Tuning a minibinder against an alanine racemase domain

The surface covered by the binder lay near the C-terminal end of the target sequence, where an exposed β-strand ran beside a helix and its neighbouring loops. The target was an alanine racemase N-terminal domain-containing protein from Oribacterium sp. oral taxon 108, possibly a single domain of it. Nothing was measured in a laboratory: all structures and changes in binding were computed predictions.

Target sequence: MKYLPGKVVLIHSVDSLPLSLEIEKEYAKKETTAKILLEVNVAKEASKSGFSLEELEAVVAELEKLPHVLVCGLMTVAPFTEDAEKNRPVFRSLREALFSLQKKFPALPLTELSMGMSGDYEVAVEEGATIVRVGSFIFGERVYL

Starting minibinder, 63 residues: MPDARRIRVRDERTGVMWELAERRPGRPPVTPPDAEALEFLRRLARFLRRLYGPGFSVRRIRQ

The two are predicted to dock like this:
């Protein structure tokens, strides 16, 4: 068995309570804790997954009860735009949601904002991103056929 | 509170994470997986040095 010290998996795209419960069961079997980011549909795009901003407090309150799931922050996928400044309100809204959750849940390590990609990462970092994302994938560089 | 002067980069194609943070003496350099990742990391490091000051440099932390 190879020794794998210090590997910490931060699970992105946790977009539902049922998924969170599946993660809880899996990590309970491993006798360890999953660090997760909640995916938020800030822009309210009908085709996007994610929690609404309005439900976040209730969701985090439920997840705080789970001993093998640790909510570490939020993520979002902002709409594609040629003008990165158009996404500043999306990133700001996510940051403000994180700050609100921090006040409500001071025992949780709510420190991560995963937001911003190749076209808008500078704006995202200015608004407080701690993780930016890169690479070509169907969702971010969508080509509809 | 841990040092807020770091940014992580997630490669959405592979799920691999990189970190840009203050360079530590004696740490060996690491190579990103491809040219696109390297170019992005260089741009981000340049931007972070403008935003936060000259103390930031690129390093990698595997997940």
């Amino acid at each position: 068995m190879k020794y794998l010290p210090g590997k910490v998996v931060l699970i992105h795209s946790v977009d539902s309570l049922p998924l969170s419960l599946e993660i809880e069961k899996e990590y309970a079997k491993k006798e360890t804790t999953a660090k997760i980011l909640l995916e938020v549909n800030v822009a309210k795009e009908a085709s996007k997954s994610g929690f609404s901003l309005e439900e976040l407090e209730a969701v985090v309150a439920e997840l705080e009860k789970l001993p093998h799931v640790l909510v570490c922050g939020l993520m979002t996928v902002a709409p594609f735009t040629e003008d990165a400044e158009k996404n500043r309100p999306v990133f700001r809204s996510l940051r403000e949601a994180l700050f609100s959750l921090q006040k409500k849940f001071p025992a949780l390590p709510l420190t991560e904002l995963s937001m911003g990609m190749s076209g808008d990462y500078e704006v995202a970092v200015e608004e407080g991103a701690t993780i930016v994302r890169v690479g070509s994938f169907i969702f971010g560089e969508r080509v509809y056929l | 509170m841990p040092d807020a002067r770091r940014i992580r980069v997630r490669d959405e194609r592979t799920g691999v994470m990189w970190e840009l943070a203050e360079r530590r003496p004696g740490r060996p350099p690491v190579t990103p997986p491809d040219a696109e990742a390297l170019e992005f990391l260089r741009r981000l490091a340049r931007f972070l040095r403008r935003l936060y000051g000259p103390g930031f440099s690129v390093r990698r932390i595997r997940q």

The binder's first strand paired with the target's, with Arg8, Arg10 and the nearby loop residue Glu12 forming backbone hydrogen bonds along target Thr130, Val132 and Val134. The binder's helix laid Phe40, Leu44 and Phe47 over the adjoining surface, around target Tyr121 and Val125. Salt bridges joined binder Glu12 to target Arg133 and binder Arg50 to target Glu122. Each mutant of the binder was built on the running best and compared with it, and its substitutions were carried forward only if it did better.

The first mutant was p.Ile7Arg + p.Arg10Phe, in the first strand, where Ile7 had rested on target Thr130 and Arg10 on target His12. Predicted binding was about the same. Arg7 added contact with target Val125 and a hydrogen bond to the backbone of target Ala129, while Phe10 kept the strand pairing and reached target Arg133. The extra contacts brought no net benefit, although opposing effects may have cancelled.

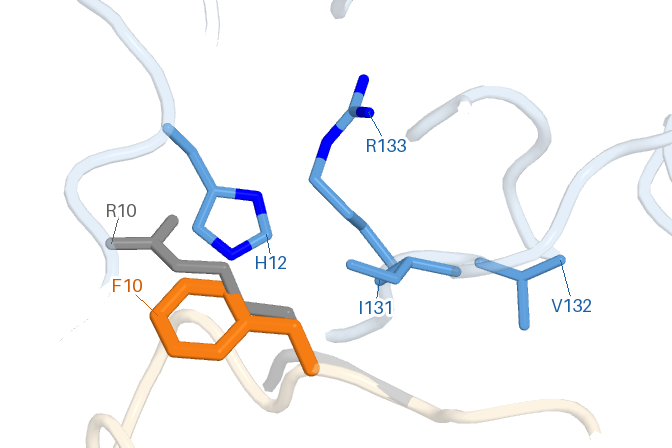
The p.Arg10Phe substitution, with the old side chain in gray, the new one in orange, and target His12, Ile131, Val132 and Arg133 in blue. Dashes in these pictures mark polar contacts in a single prediction; the text counts only contacts that most of the models share.

In p.Ala21Pro + p.Glu22Asp, two second-strand residues without steady target contact were replaced. The pair was predicted to weaken binding, and the binder could no longer be placed reliably. Proline lacks a backbone amide hydrogen and may have disturbed the sheet at position 21, but its effect was not separated from the aspartate's.

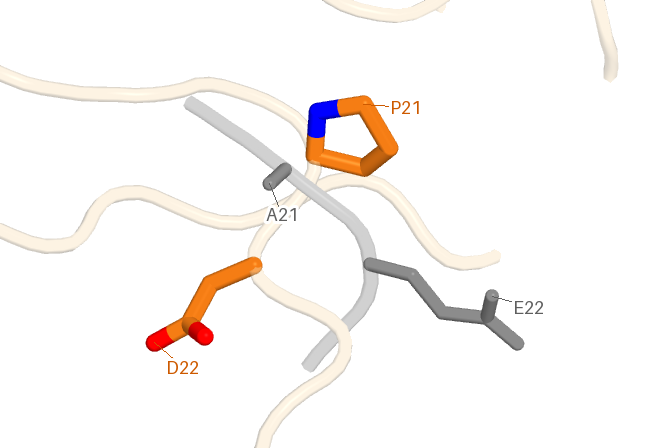
The p.Ala21Pro + p.Glu22Asp substitutions, with no target residue near enough to draw.

The mutant p.Glu36Ala + p.Leu51Phe altered the helix, where Glu36 had grazed target Gly135 and Ser136, and Leu51 target Val125. Binding was predicted to change little. Ala36 settled against target Phe139, and Phe51 against target Val125 and Glu126. These contacts at the margins of the site apparently added little overall.

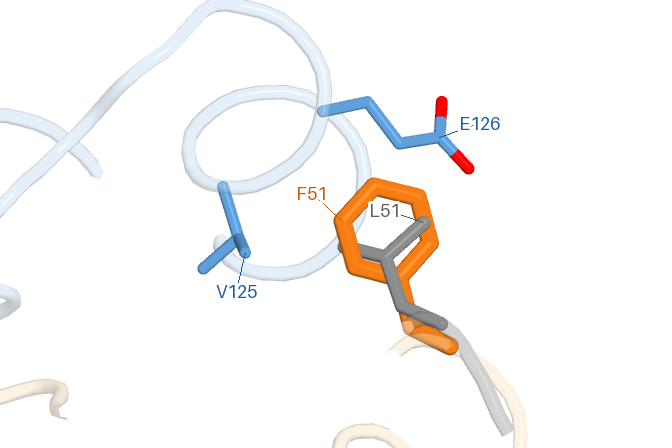
The p.Leu51Phe substitution beside target Val125 and Glu126.

Next came p.Arg10Leu + p.Arg62Pro. Arg10 had lain against target His12, whereas Arg62, in the binder's tail, had no lasting contact. This mutant was predicted to strengthen binding and became the running best. Leu10 preserved the backbone hydrogen bonds and touched both target His12 and Arg133, though binder Val9 lost target Val134 and binder Met17 lost target Ile131. Removing a positive charge beside target Arg133 may have helped. However, Phe10 had done likewise in a mutant that gained nothing, and position 62 changed here too, so the credit could not be assigned to leucine alone.

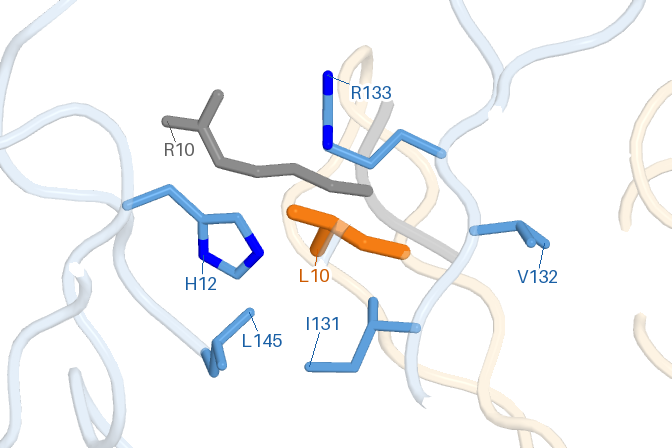
The p.Arg10Leu substitution with target His12, Ile131, Val132, Arg133 and Leu145.

The pair p.Asp11Ser + p.Phe47Tyr changed a first-strand residue that touched target Val134 and a helix residue that covered target Glu122, Val125 and Glu126. The prediction was for weaker binding, with no dependable arrangement of the complex. Tyrosine's hydroxyl may have been hard to accommodate in the interface, though the serine could also have been responsible.

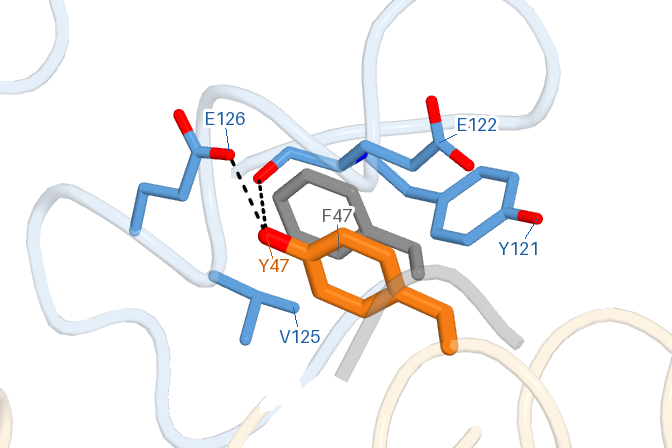
The p.Phe47Tyr substitution beside target Tyr121, Glu122, Val125 and Glu126.

In p.Phe47Glu + p.Gln63Leu, the same ring was replaced along with the binder's last residue, which had brushed target Gly6, Lys7 and Val9. These substitutions were predicted to weaken binding greatly, and the binder's placement was again uncertain. A likely explanation was that Glu47 removed nonpolar cover from target Val125 while bringing negative charge toward target Glu122 and Glu126.

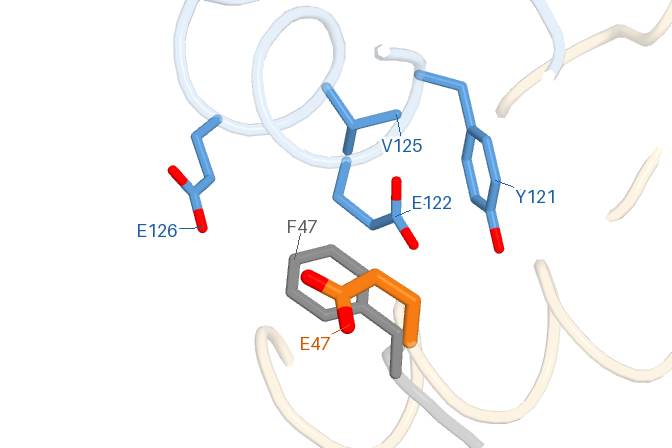
The p.Phe47Glu substitution facing target Tyr121, Glu122, Val125 and Glu126.

The single substitution p.Arg27Glu reversed the charge of a loop residue with no stable target contact. It was predicted to strengthen binding and was carried forward. Glu27 also stayed off the interface, but binder Val9 now met target Val134 and binder Arg13 met target Gly135. The effect was presumably indirect, perhaps through reduced charge repulsion within this arginine-rich binder.

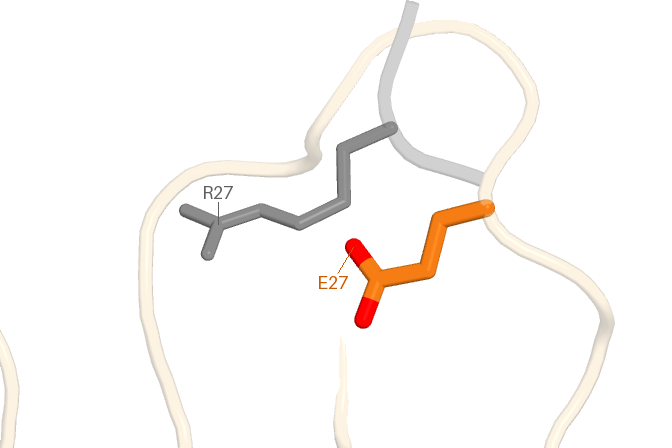
The p.Arg27Glu substitution, with no target residue within drawing distance.

The mutant p.Val9Ile + p.Gln63Phe enlarged a first-strand residue seated on target Val132 and Val134, and a terminal residue that skimmed target Gly6 and Lys7. Predicted binding weakened sharply. Ile9 kept the same partners and Phe63 reached the target's own Val9, but the binder shifted and its Phe40 lost target Val132. Either crowding at the paired strands or the new tail contact could have displaced it.

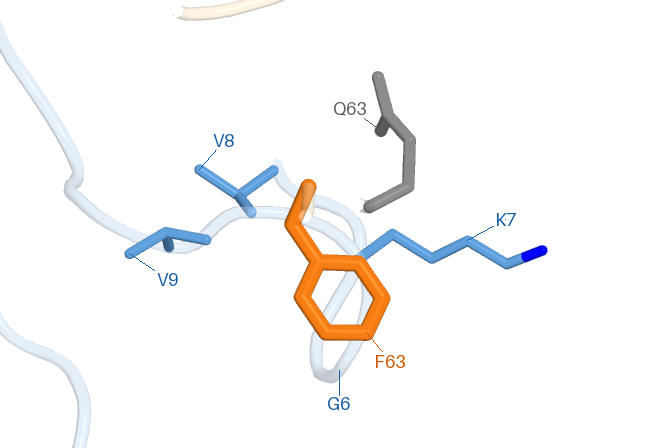
The p.Gln63Phe substitution near target Gly6, Lys7, Val8 and Val9.

With p.Phe40Met, a flexible side chain replaced the helix ring that lay among target Ser118, Tyr121, Val132 and Val134. The substitution was predicted to weaken binding. Of those partners, Met40 retained only target Val134. Since nothing else was changed, the result suggested that hydrophobicity alone was insufficient, and that the broad ring was needed to span the target's helix and strand.

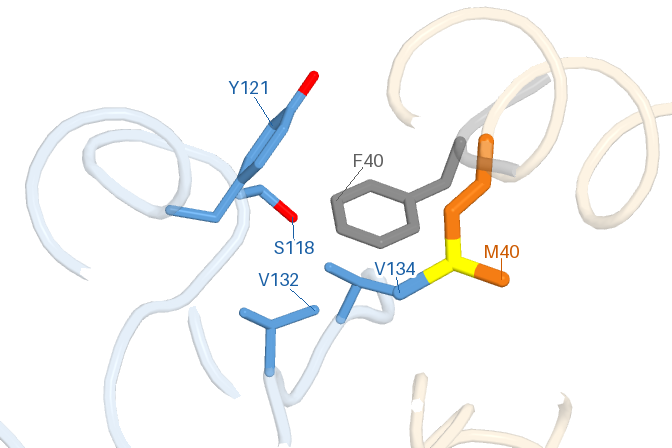
The p.Phe40Met substitution among target Ser118, Tyr121, Val132 and Val134.

Two helix positions became aromatic in p.Arg43Phe + p.Leu44Phe. Arg43 had only just reached target Tyr121, while Leu44 had rested against it. Binding was predicted to weaken. Phe43 stayed peripheral and Phe44 extended to target Val125 and Val132, with further contacts appearing elsewhere, including at target Phe139. However, binder Ile7 and Phe40 both lost target Val132, and binder Phe47 lost target Glu126. The larger ring at position 44 may have taken space that its neighbours used better.

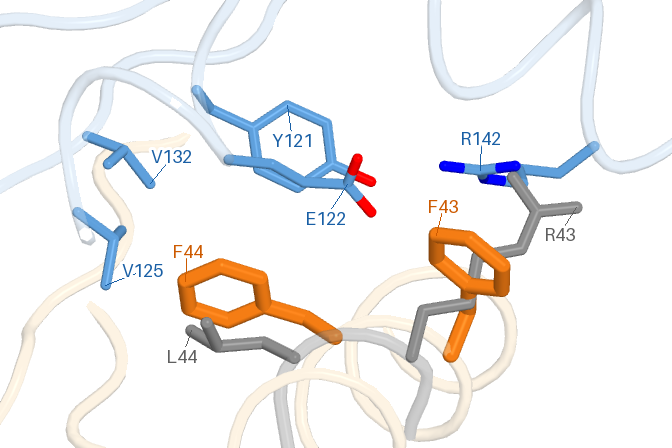
The p.Arg43Phe + p.Leu44Phe substitutions with target Tyr121, Glu122, Val125, Val132 and Arg142.

In p.Phe47Lys + p.Pro62Lys, lysines replaced the ring over target Glu122, Val125 and Glu126 and a tail proline that grazed target Gly6. A large weakening of binding was predicted. Lys47 touched target Glu122 and formed a salt bridge with target Glu126 but lost target Val125, and Lys62 found no steady partner. An exposed charge pair probably could not repay the loss of nonpolar packing.

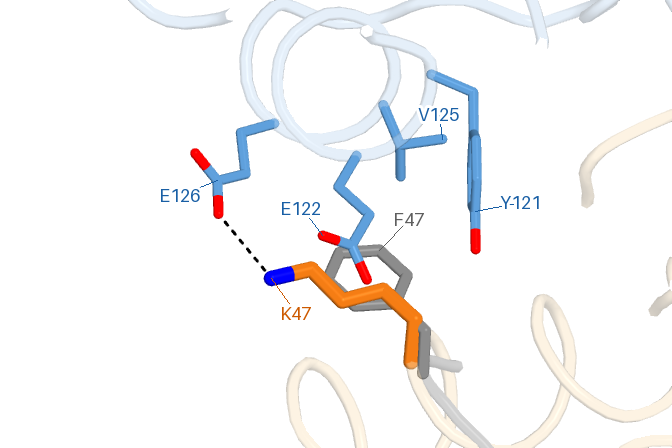
The p.Phe47Lys substitution beside target Tyr121, Glu122, Val125 and Glu126.

The helix mutant p.Glu36Lys + p.Phe40Tyr changed a residue lightly touching target Ile138 and the ring among target Ser118, Tyr121, Val132 and Val134. It was predicted to weaken binding severely. The binder moved, Lys36 merely brushed target Ser136, and Tyr40 retained only target Tyr121 and Val134. The site may have lacked room for a hydroxyl, although the charge reversal could have contributed.

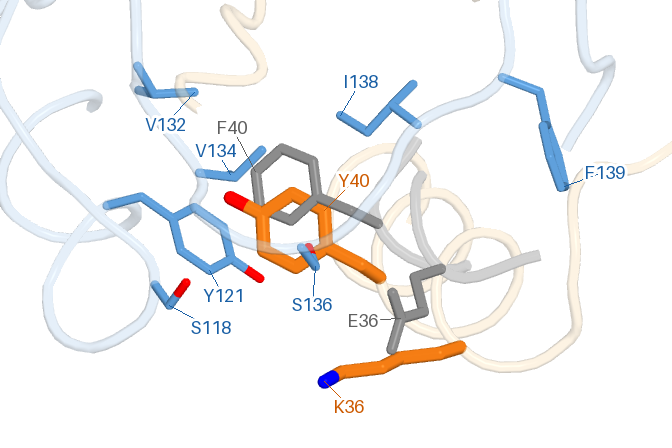
The p.Glu36Lys + p.Phe40Tyr substitutions with target residues including Ser118, Tyr121, Val132, Val134 and Ser136.

The substitutions p.Glu22Pro + p.Ser57Ala fell in the second and third strands, at positions without persistent target contact. Together they were predicted to strengthen binding, and the mutant became the running best. Neither new residue engaged the target, so the contacts did not explain the gain. Proline was evidently tolerated at position 22, despite the earlier result next door.

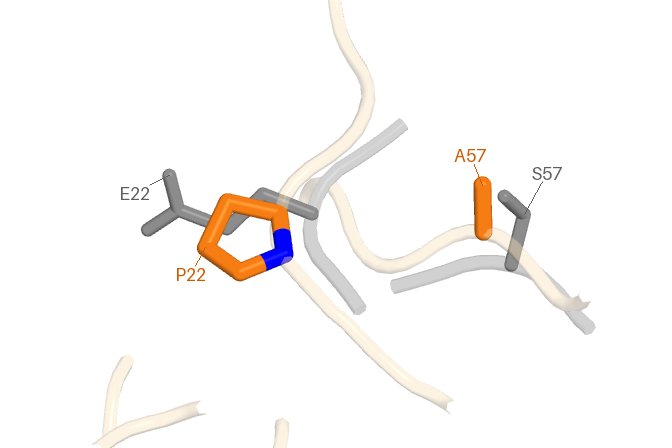
The p.Glu22Pro + p.Ser57Ala substitutions, with no target residue close enough to show.

In p.Ile7Lys, a charged side chain replaced the first-strand isoleucine, which by then lay on target Val125 and Val132. Predicted binding was essentially unchanged. Lys7 gave up that packing and hydrogen-bonded to the backbone of target Ala129, as Arg7 had. The polar contact may have roughly compensated for the nonpolar ones.

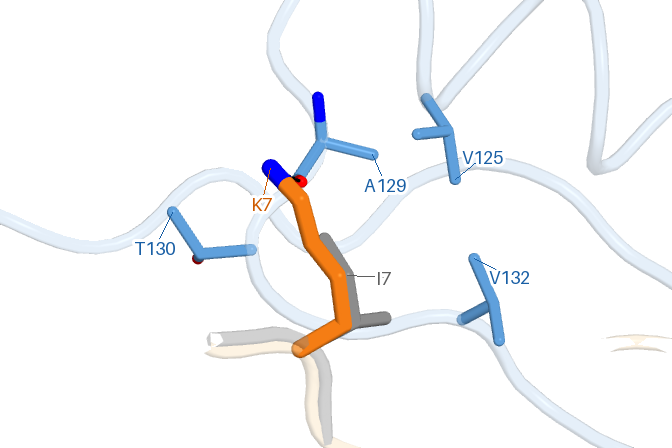
The p.Ile7Lys substitution near target Val125, Ala129, Thr130 and Val132.

The mutant p.Phe40Glu + p.Phe47Pro replaced both helix rings, one spanning target Ser118, Tyr121, Val132 and Val134, the other centred near target Val125. Binding was predicted to be far weaker. Glu40 touched only target Phe137, and Pro47 met target Val125 and Glu126. The binder shifted, gaining contacts through Ile7 but losing others, including the salt bridge from Arg50 to target Glu122. A charge in a largely nonpolar site and a proline within a helix were both plausible causes.

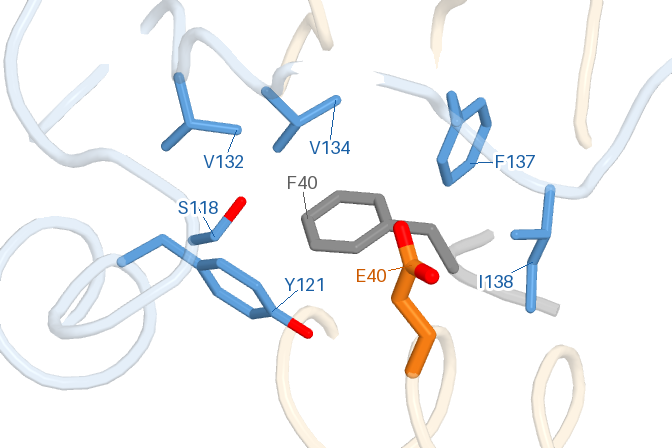
The p.Phe40Glu substitution with target residues including Tyr121, Val132, Val134 and Phe137.

In p.Ile7Val + p.Asp11Val, the first strand received valines where Ile7 had touched target Val125 and Val132, and Asp11 target Val134. No appreciable change in binding was predicted. Both valines kept their predecessors' partners, suggesting that a small branched side chain sufficed at either position.

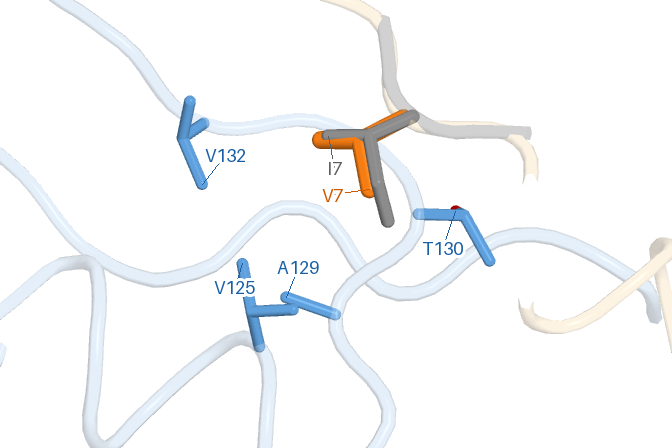
The p.Ile7Val substitution beside target Val125, Ala129, Thr130 and Val132.

The pair p.Leu20Val + p.Pro32Val changed a second-strand residue and a loop residue, neither in steady contact with the target. It was predicted to strengthen binding and entered the running best. The valines remained off the interface, but binder Pro2 gained contact with target Thr130, and binder Arg8 formed a salt bridge with target Glu112. Valine favors β-structure, so a subtle adjustment of the binder's fold was one possible reason.

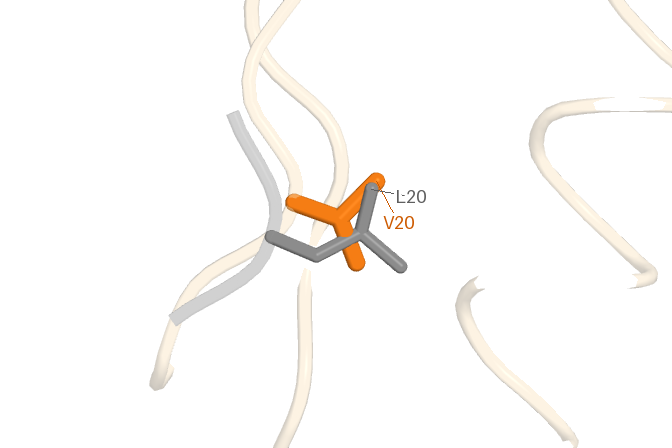
The p.Leu20Val substitution, with no target residue near enough to appear.

In p.Leu48Ile + p.Gln63Arg, the original helix residue had skimmed target Val125 and the terminal residue target Lys7. The mutant was predicted to weaken binding. Ile48 kept its faint contact, and Arg63 brushed target Tyr3 and Lys7. These contacts explained little, though β-branching in a helix or a positive charge near the target lysine might have been costly.

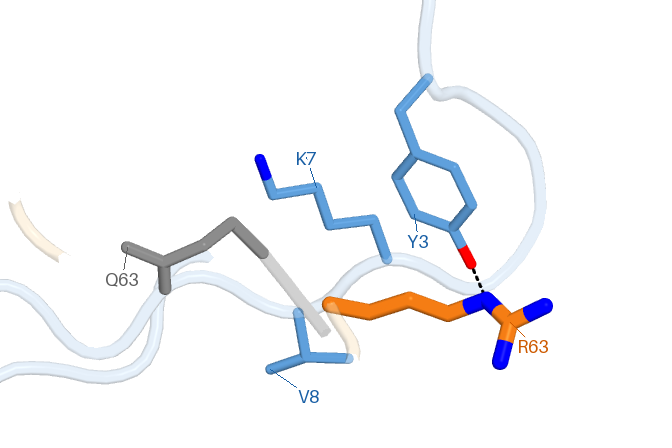
The p.Gln63Arg substitution near target Tyr3, Lys7 and Val8.

The mutant p.Met1Gln + p.Pro62Glu altered both ends of the binder, where Met1 had rested on target Phe99 and Pro62 had no regular partner. Predicted binding stayed about level. Neither new residue held a target contact, which suggested that the methionine's packing had contributed little.

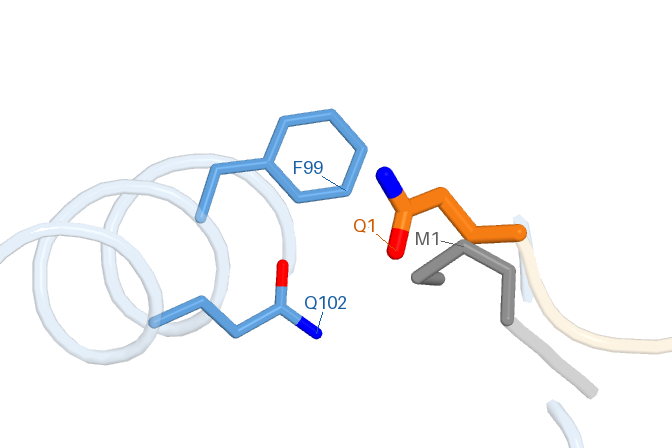
The p.Met1Gln substitution near target Phe99 and Gln102.

The best design overall carried p.Arg10Leu + p.Leu20Val + p.Glu22Pro + p.Arg27Glu + p.Pro32Val + p.Ser57Ala + p.Arg62Pro. Together, these were predicted to strengthen binding greatly over the start, with a confidently modelled interface.

Final sequence: MPDARRIRVLDERTGVMWEVAPRRPGEPPVTVPDAEALEFLRRLARFLRRLYGPGFAVRRIPQ

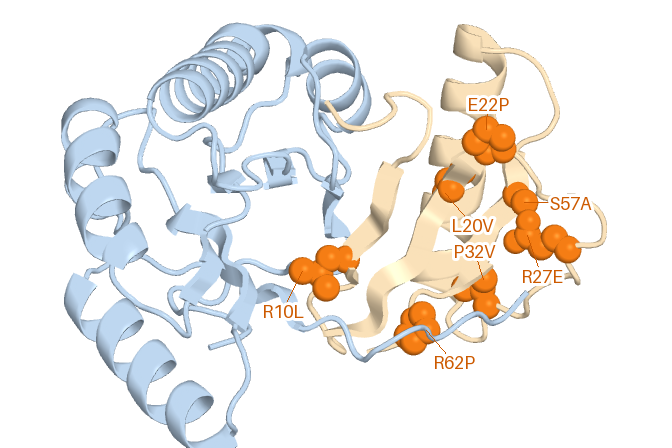
The whole final complex, with the target in pale blue, the binder in pale orange and the side chains that differ from the start as orange spheres.

For this target, the predictions favored a binder whose residues 8, 10 and 12 paired through their backbones with target Thr130 to Val134, alongside a helix presenting Phe40, Leu44 and Phe47. Binder Arg8, Glu12 and Arg50 supplied complementary charges for target Glu112, Arg133 and Glu122, respectively. Leucine suited binder position 10, while position 7 accepted either a branched nonpolar side chain or a long basic one. All other retained substitutions lay off the interface, so the predictions favored preserving these contacts while adjusting the scaffold behind them.

The predictions disfavored every mutant that replaced binder Phe40 or Phe47, even with tyrosine, although only p.Phe40Met isolated such a change. Mutants with extra bulk at binder position 9 or 44 also fared worse, each with a second substitution present. What the modelled surface favored most consistently was a pair of plain aromatic rings, free of charge or hydroxyl, with neighbours small enough to leave them seated.